# A minibinder against a Rhizobium DUF6894 protein

The target is a DUF6894 domain-containing protein from an unclassified Rhizobium, and the sequence used may be just one domain of it. Its binding site comprises a β-strand and a neighbouring helix.

Target sequence: MTMFYFAEQDREGVVEPDIGFDLPDLQAAIDYARDALSDMALDGLPIGNGARYAVTVLGPDRSPIVMVSLRLSLEFCGGSKEHENRSNRDT

Starting binder, 88 residues: DSMKIHVELDIDIGGESISIEVEVSVDDDGNLIISIRFDGTVYSFTVKPPKNPADWMKFLIKLLISLSDFLIEKVIKFLERRRRRRKQ

Predicted starting complex, target first:
Amino acid sequence: MTMFYFAEQDREGVVEPDIGFDLPDLQAAIDYARDALSDMALDGLPIGNGARYAVTVLGPDRSPIVMVSLRLSLEFCGGSKEHENRSNRDT
Amino acid sequence: DSMKIHVELDIDIGGESISIEVEVSVDDDGNLIISIRFDGTVYSFTVKPPKNPADWMKFLIKLLISLSDFLIEKVIKFLERRRRRRKQ
């Protein structure tokens, strides 16, 4: 068991951790970070283009070990070819 | 392909990073074409989307997180080996 801390970041800013969690190993800490990242992204829907979220796993001394981040973007393709149903000229 | 959705997951350990990128487009039949890029390899497959378009983004985020489960063990082992060799 090792103490880990988690700093969470979204568009609003970074939330520094108040408390830590005793977890078996680094893989467990990364699993926690991925769950937190998923929750942040899902709570932020429907977010437009450019949404970014990150969770940083910190060790017992609060030193960063790993950062997991998620970026979402929307790309609109072929905005120049509205007449192109079955004769795709541009893509 | 009137719209593409791009979702990227990055994992950074000790200044080393690796990305899992997912690109989603819609074919002419309304199916989702999902392309996953990891470590220079592209995996592609087609799935039926959720009936409600409002649920597509939820589906994609959950898909990306689930795919990261499959890959994360390999990524951690790879990055930890690189970190240990540098430490010597």

The binder's first strand paired with the target strand from Met67 to Cys77, while its helix lay against target residues including Ile30, Arg34, Leu42 and Leu45. All structures and binding outcomes here were computed, not measured. At each step, a script mutated the best binder so far, the incumbent, and the variant was compared with it.

## The paired strands near target Cys77

Step 1 combined p.Lys4Ile, p.Asp10Asn and p.Ile13Pro in the strand with p.Asp69Asn in the helix, and the predicted effect was negative. Binder Lys4 and Asp10 had made backbone hydrogen bonds to target Glu75 and Ser69, Ile13 had rested on Val66, and Asp69 had formed a salt bridge with Arg34. The variant could not be placed reliably. Losing that bridge or introducing proline may have hurt, but neither was tested alone.

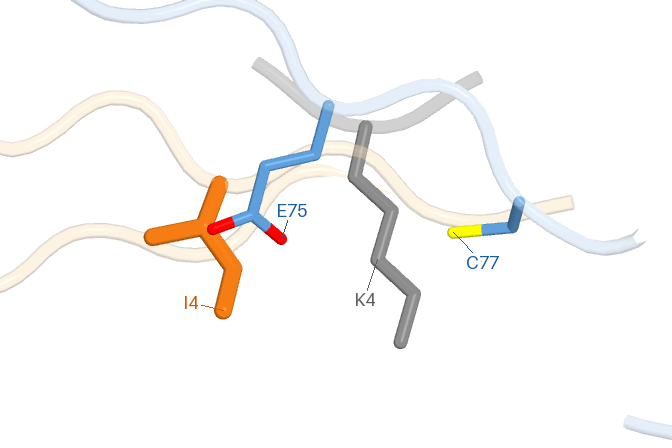
p.Lys4Ile near target Glu75 and Cys77, with the variant laid onto the earlier pose (old side chain gray, new orange, target residues blue). The close-ups each come from a single predicted structure, whose polar contacts are dashed; the description keeps to bonds found in a majority of the models.

Step 2, p.Asp1Asn at the strand's tip, was predicted to be tolerated, with essentially no change. Aspartate had grazed target Cys77, and asparagine grazed Cys77 and Gly79, so this peripheral charge seemed unimportant. The incumbent stayed.

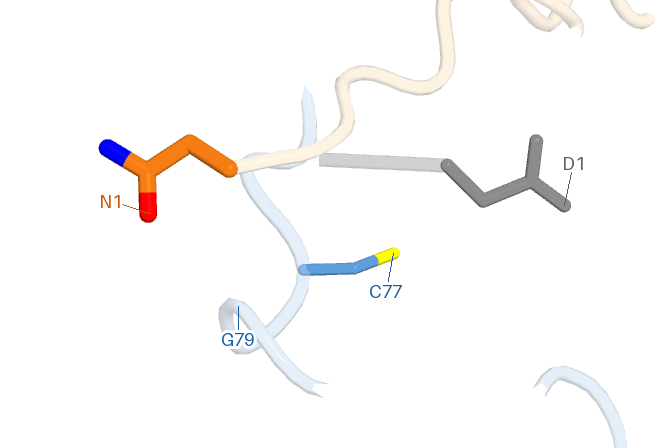
p.Asp1Asn near target Cys77 and Gly79, with the old binder laid onto the new pose.

In step 3, p.Lys4Gly was predicted to weaken binding. Lysine had leaned on target Cys77 besides pairing with Glu75, whereas the glycine variant had no dependable placement. Glycine can make the same backbone bonds, but its flexibility probably loosened the strand.

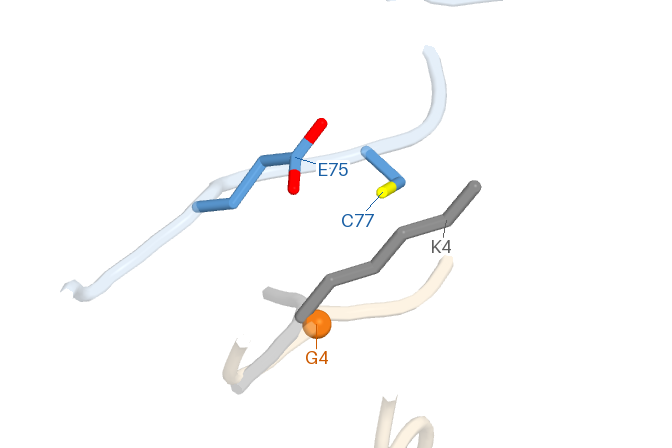
p.Lys4Gly beside target Glu75 and Cys77.

## Side chains along the strand

Step 4 brought p.Ser2Thr and p.Glu8Thr to the strand and p.Ala54Val and p.Lys62Arg to the helix. The predicted effect was positive, making this the incumbent. Both threonines kept their backbone bonds, to target Cys77 and Arg71 respectively, although the Glu8 salt bridge to Arg71 disappeared. Val54 reached target Pro46, where alanine had made no lasting contact, while Arg62 only brushed Leu42, against which lysine had packed. Threonine's preference for strands and valine's added nonpolar surface could both have helped.

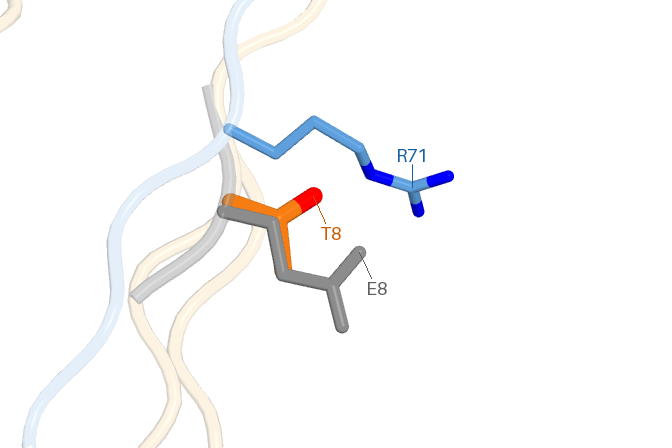
p.Glu8Thr opposite target Arg71.

Step 5, p.Ile13Ala at the strand's far end, was predicted to strengthen binding and was carried forward. Isoleucine had packed against target Val66; alanine merely skimmed Ile65 and Val66. Elsewhere, binder Ile76 gained target Ile30, while binder Met57 and Ile65 lost packing against Leu72 and Arg34. A smaller residue may have let the helix settle differently, though the contacts offered no clear explanation.

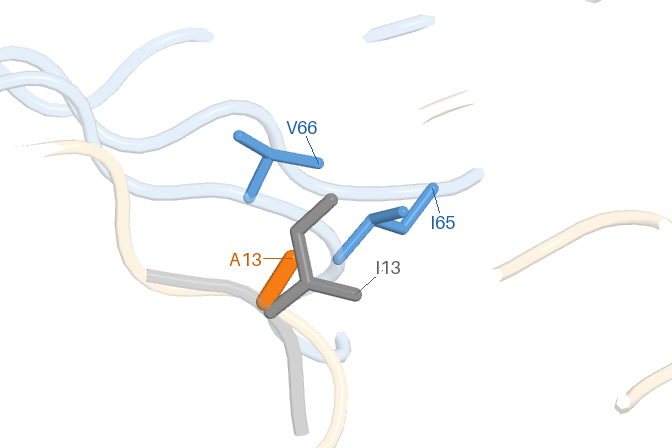
p.Ile13Ala near target Ile65 and Val66.

With p.Ile5Glu, step 6 was predicted to be very damaging and was discarded. Both side chains lay against target Leu74. Putting a carboxylate against leucine probably cost it favourable interactions with water without supplying a polar partner.

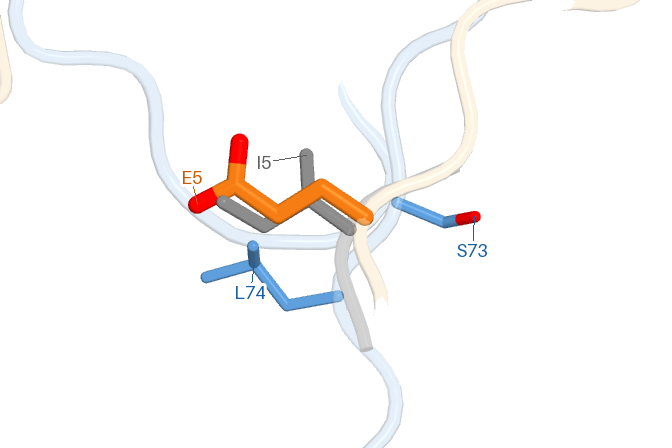
p.Ile5Glu beside target Ser73 and Leu74.

## The strand and helix around target Arg34

Step 7 paired p.Lys4Trp in the strand with p.Ile72Tyr in the helix, and was predicted to weaken binding greatly. Binder Lys4 had adjoined target Glu75 and Cys77, and Ile72 had nestled against Ile30 and Arg34. No credible complex emerged. Either aromatic ring might have been too bulky.

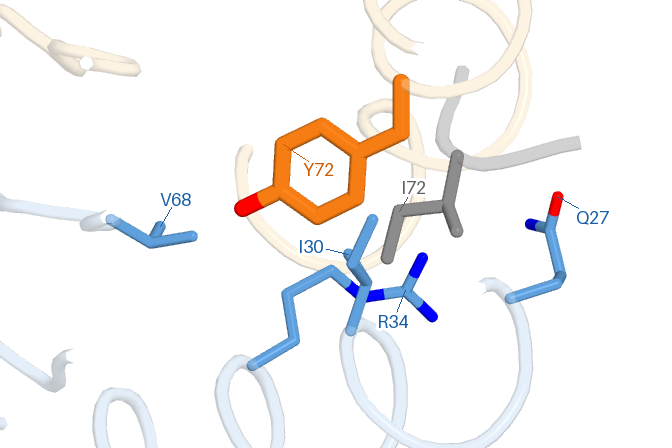
p.Ile72Tyr among target Gln27, Ile30, Arg34 and Val68.

For step 8, p.Leu9Val and p.Ile11Met in the strand plus p.Lys58Ala and p.Ile72Leu in the helix, the predicted effect was strongly negative. Binder Leu9 had covered target Leu70, Ile11 had met Val68, Lys58 had lain across Leu42 and Leu45, and Ile72 had touched Ile30 and Arg34. The variant's position was uncertain. Every replacement was nonpolar, suggesting that shape and reach mattered too.

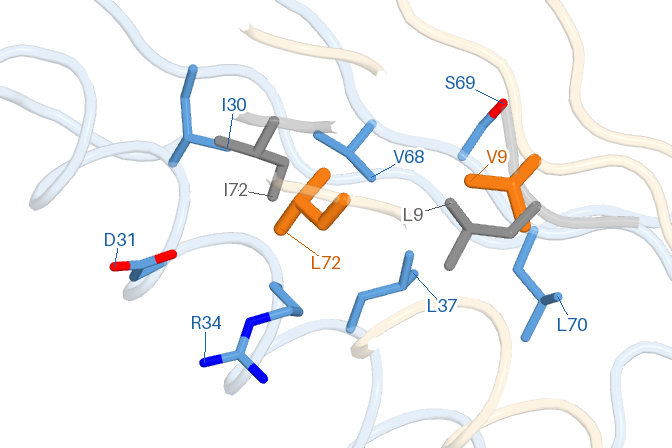
p.Ile72Leu and p.Leu9Val with target Ile30, Arg34, Val68 and Leu70.

Step 9 introduced p.Asp10Gly in the strand, p.Asp28Glu in a loop, and p.Ile65Leu and p.Ser68Asn in the helix; together they were predicted to be highly damaging. Binder Asp10 had paired with target Ser69, and Asp28 had just reached Thr91. Binder Ile65 and Ser68 had hydrogen-bonded to Arg34, with Ile65 also packing on Ser38. No reliable arrangement remained, perhaps because the strand slackened or the fit around Arg34 changed.

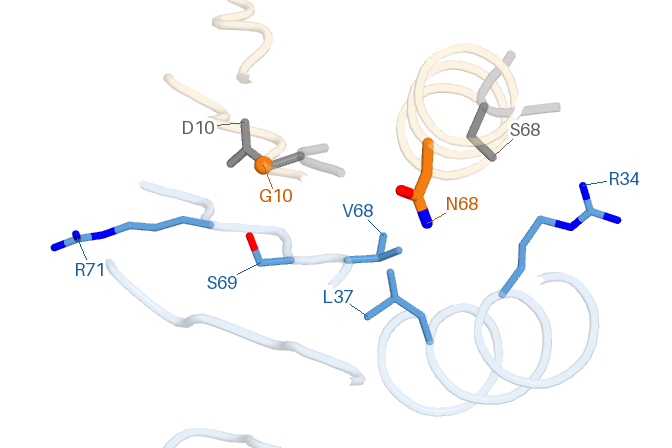
p.Asp10Gly and p.Ser68Asn near target Arg34, Ser69 and Arg71.

In step 10, the strand mutations p.Thr8Asn, p.Asp12Ile and p.Ala13Met, with p.Ile65Glu in the helix, were predicted to weaken binding sharply. The backbone bonds to target Arg71 and Met67 survived, and Met13 packed against Val66, but residue 12 lost its packing on Met67. Binder Glu65 traded packing on Ser38 for Arg34 and sat close to the likewise negative target Asp35. Repulsion there was one plausible cause.

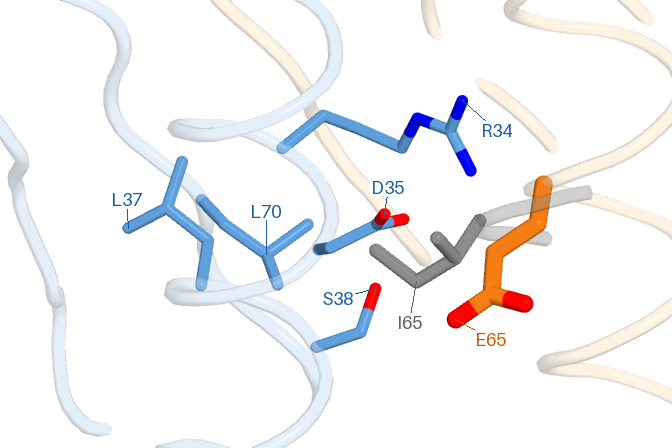
p.Ile65Glu among target Arg34, Asp35 and Ser38.

The predicted effect of step 11, p.Asp12Leu in the strand with p.Ser68Asn in the helix, was also strongly negative. Binder Asp12 had paired with and rested on target Met67, and Ser68 had bonded to Arg34; the variant lacked a trustworthy pose. Asparagine might have been too large for serine's place, but it was never tried alone.

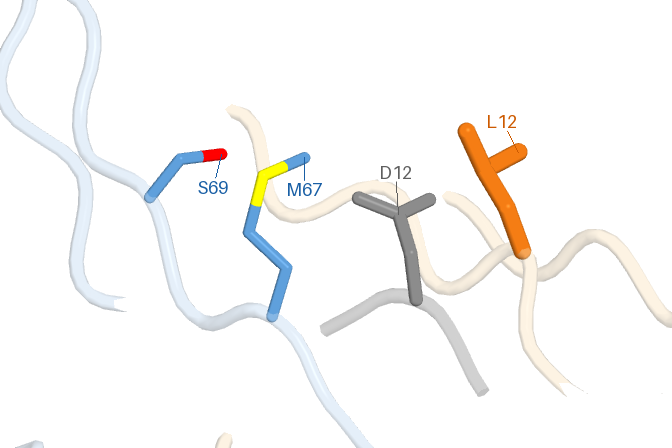
p.Asp12Leu near target Met67 and Ser69, with the variant laid onto the earlier pose.

Step 12 joined p.Leu9Ser and p.Ile11Tyr in the strand to p.Ile65Gln and p.Ile76Ser in the helix, and was predicted to be severely damaging. The original side chains had covered target Leu70, Val68, Ser38, and Gln27 with Ile30, respectively. The variant could not be positioned with confidence, probably because smaller or more polar groups disrupted much of the hydrophobic packing. The step 5 design remained the incumbent.

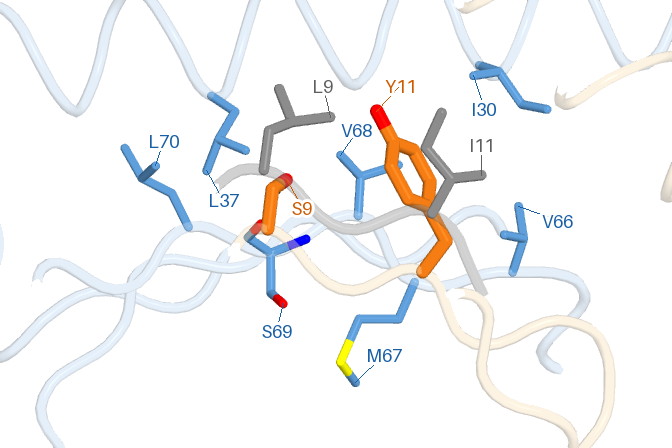
p.Ile11Tyr and p.Leu9Ser near target Ile30, Leu37, Val68 and Leu70.

## The strand backbone and the leucine patch

Step 13, p.Lys4Pro, was predicted to weaken binding. The strand's backbone bond to target Glu75 gave way to glancing contacts, and binder Thr2 lost its bond to Cys77. Proline has no amide hydrogen to donate, which likely frayed this end of the pairing.

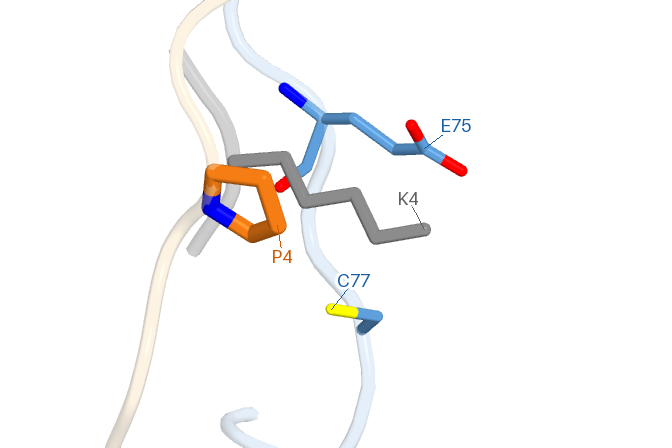
p.Lys4Pro beside target Glu75 and Cys77.

In step 14, the helix mutation p.Ile61Tyr had a negative predicted effect and was likewise dropped. Tyrosine retained isoleucine's contacts with target Ala41, Leu42, Leu45 and Leu72 and added Leu70, while binder Asp12 lost packing on Met67. Despite touching more, the ring and its hydroxyl may have fitted this nonpolar patch poorly.

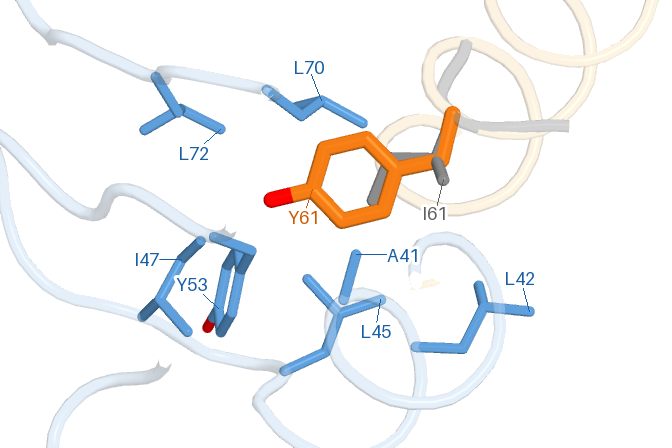
p.Ile61Tyr among target Ala41, Leu42, Leu45, Leu70 and Leu72.

## The strand's outer face and nearby loops

Step 15 combined p.His6Asn in the strand with p.Pro50Arg in a loop. It was predicted to be highly advantageous and became the incumbent. Asn6 kept histidine's backbone bond to target Ser73, and neither residue at position 50 touched the target consistently. Binder Met57 and Arg62 gained packing against target Leu72 and Leu42, while Val7 lost Leu70. The altered loop might have reseated the helix, but the contacts did not establish which mutation helped.

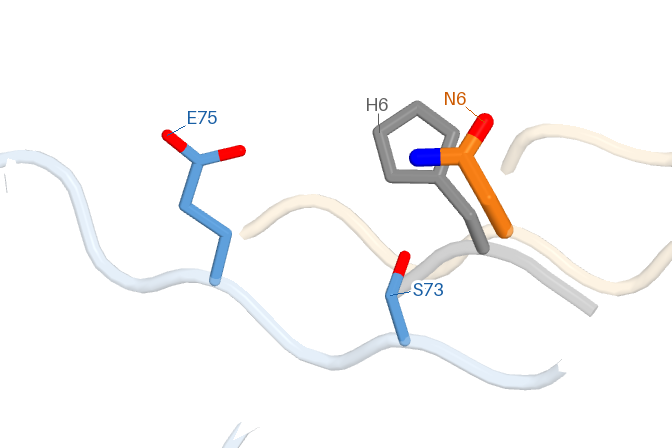
p.His6Asn near target Ser73 and Glu75.

Step 16, p.Asp12Ser in the strand, was predicted to weaken binding. Serine preserved the backbone bond to target Met67 but no longer packed against it. Since larger hydrophobic replacements had also fared badly, albeit alongside other mutations, aspartate's particular shape or charge may have mattered.

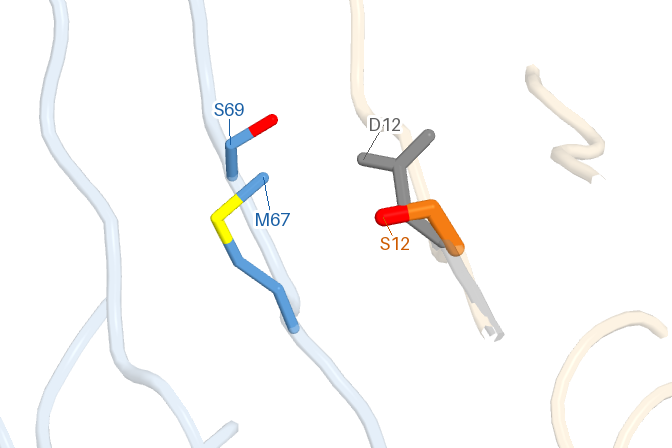
p.Asp12Ser opposite target Met67 and Ser69.

For step 17, p.Asp12Phe with p.Gly14Tyr in the adjoining loop, the predicted effect was strongly negative. Phe12 kept the backbone bond to target Met67 but lost the packing. Tyr14 only brushed target Leu26 and, like glycine, Ile65, while binder Met57 and Ile76 lost Leu72 and Leu26. The rings added little contact, and replacing glycine may have strained the loop.

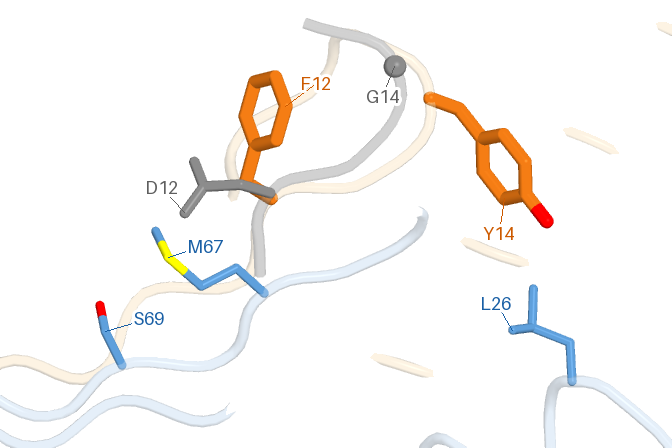
p.Asp12Phe and p.Gly14Tyr near target Leu26, Met67 and Ser69.

## The whole interface

The best design came from step 15 and carried p.Ser2Thr, p.His6Asn, p.Glu8Thr, p.Ile13Ala, p.Pro50Arg, p.Ala54Val and p.Lys62Arg. It was predicted to bind much better than the starting design, with a confidently modelled interface.

Final sequence: DTMKINVTLDIDAGGESISIEVEVSVDDDGNLIISIRFDGTVYSFTVKPRKNPVDWMKFLIRLLISLSDFLIEKVIKFLERRRRRRKQ

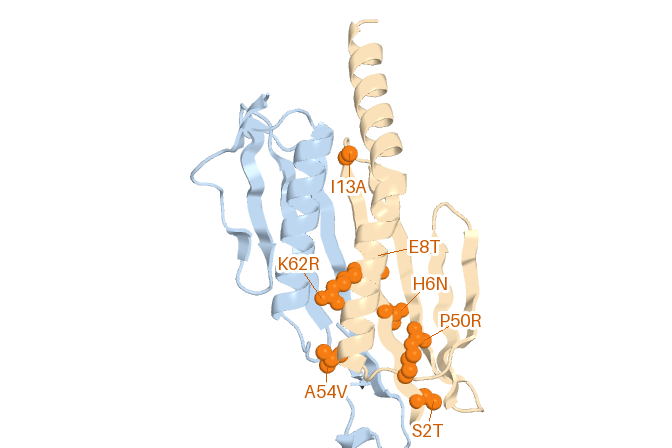
The final complex, with the target pale blue, the binder pale orange and side chains that differ from the start as orange spheres.

The predictions favoured an unbroken binder strand whose even positions, 2 through 12, paired with the target backbone from Cys77 to Met67. Polar side chains suited these positions, including Lys4 and Asp12. The alternating Met3, Ile5, Val7, Leu9 and Ile11 supplied nonpolar packing against target Phe76, Leu74, Leu72, Leu70 and Val68, and alanine was preferred to isoleucine at position 13.

In the binder helix, the favoured design placed Val54, Met57, Ile61 and the long stems of Lys58 and Arg62 over the patch around target Leu42 and Leu45. Binder Ile65, Ser68 and Asp69 surrounded target Arg34, offering hydrogen bonds and an opposite charge, while Ile72 and Ile76 covered Ile30.

Single mutations argued against glycine or proline at binder position 4, glutamate at 5, serine at 12 and tyrosine at 61. Combined mutations suggested, less firmly, avoiding a negative charge at 65, bulky hydrophobic residues at 12, and extensive reshaping of the nonpolar face.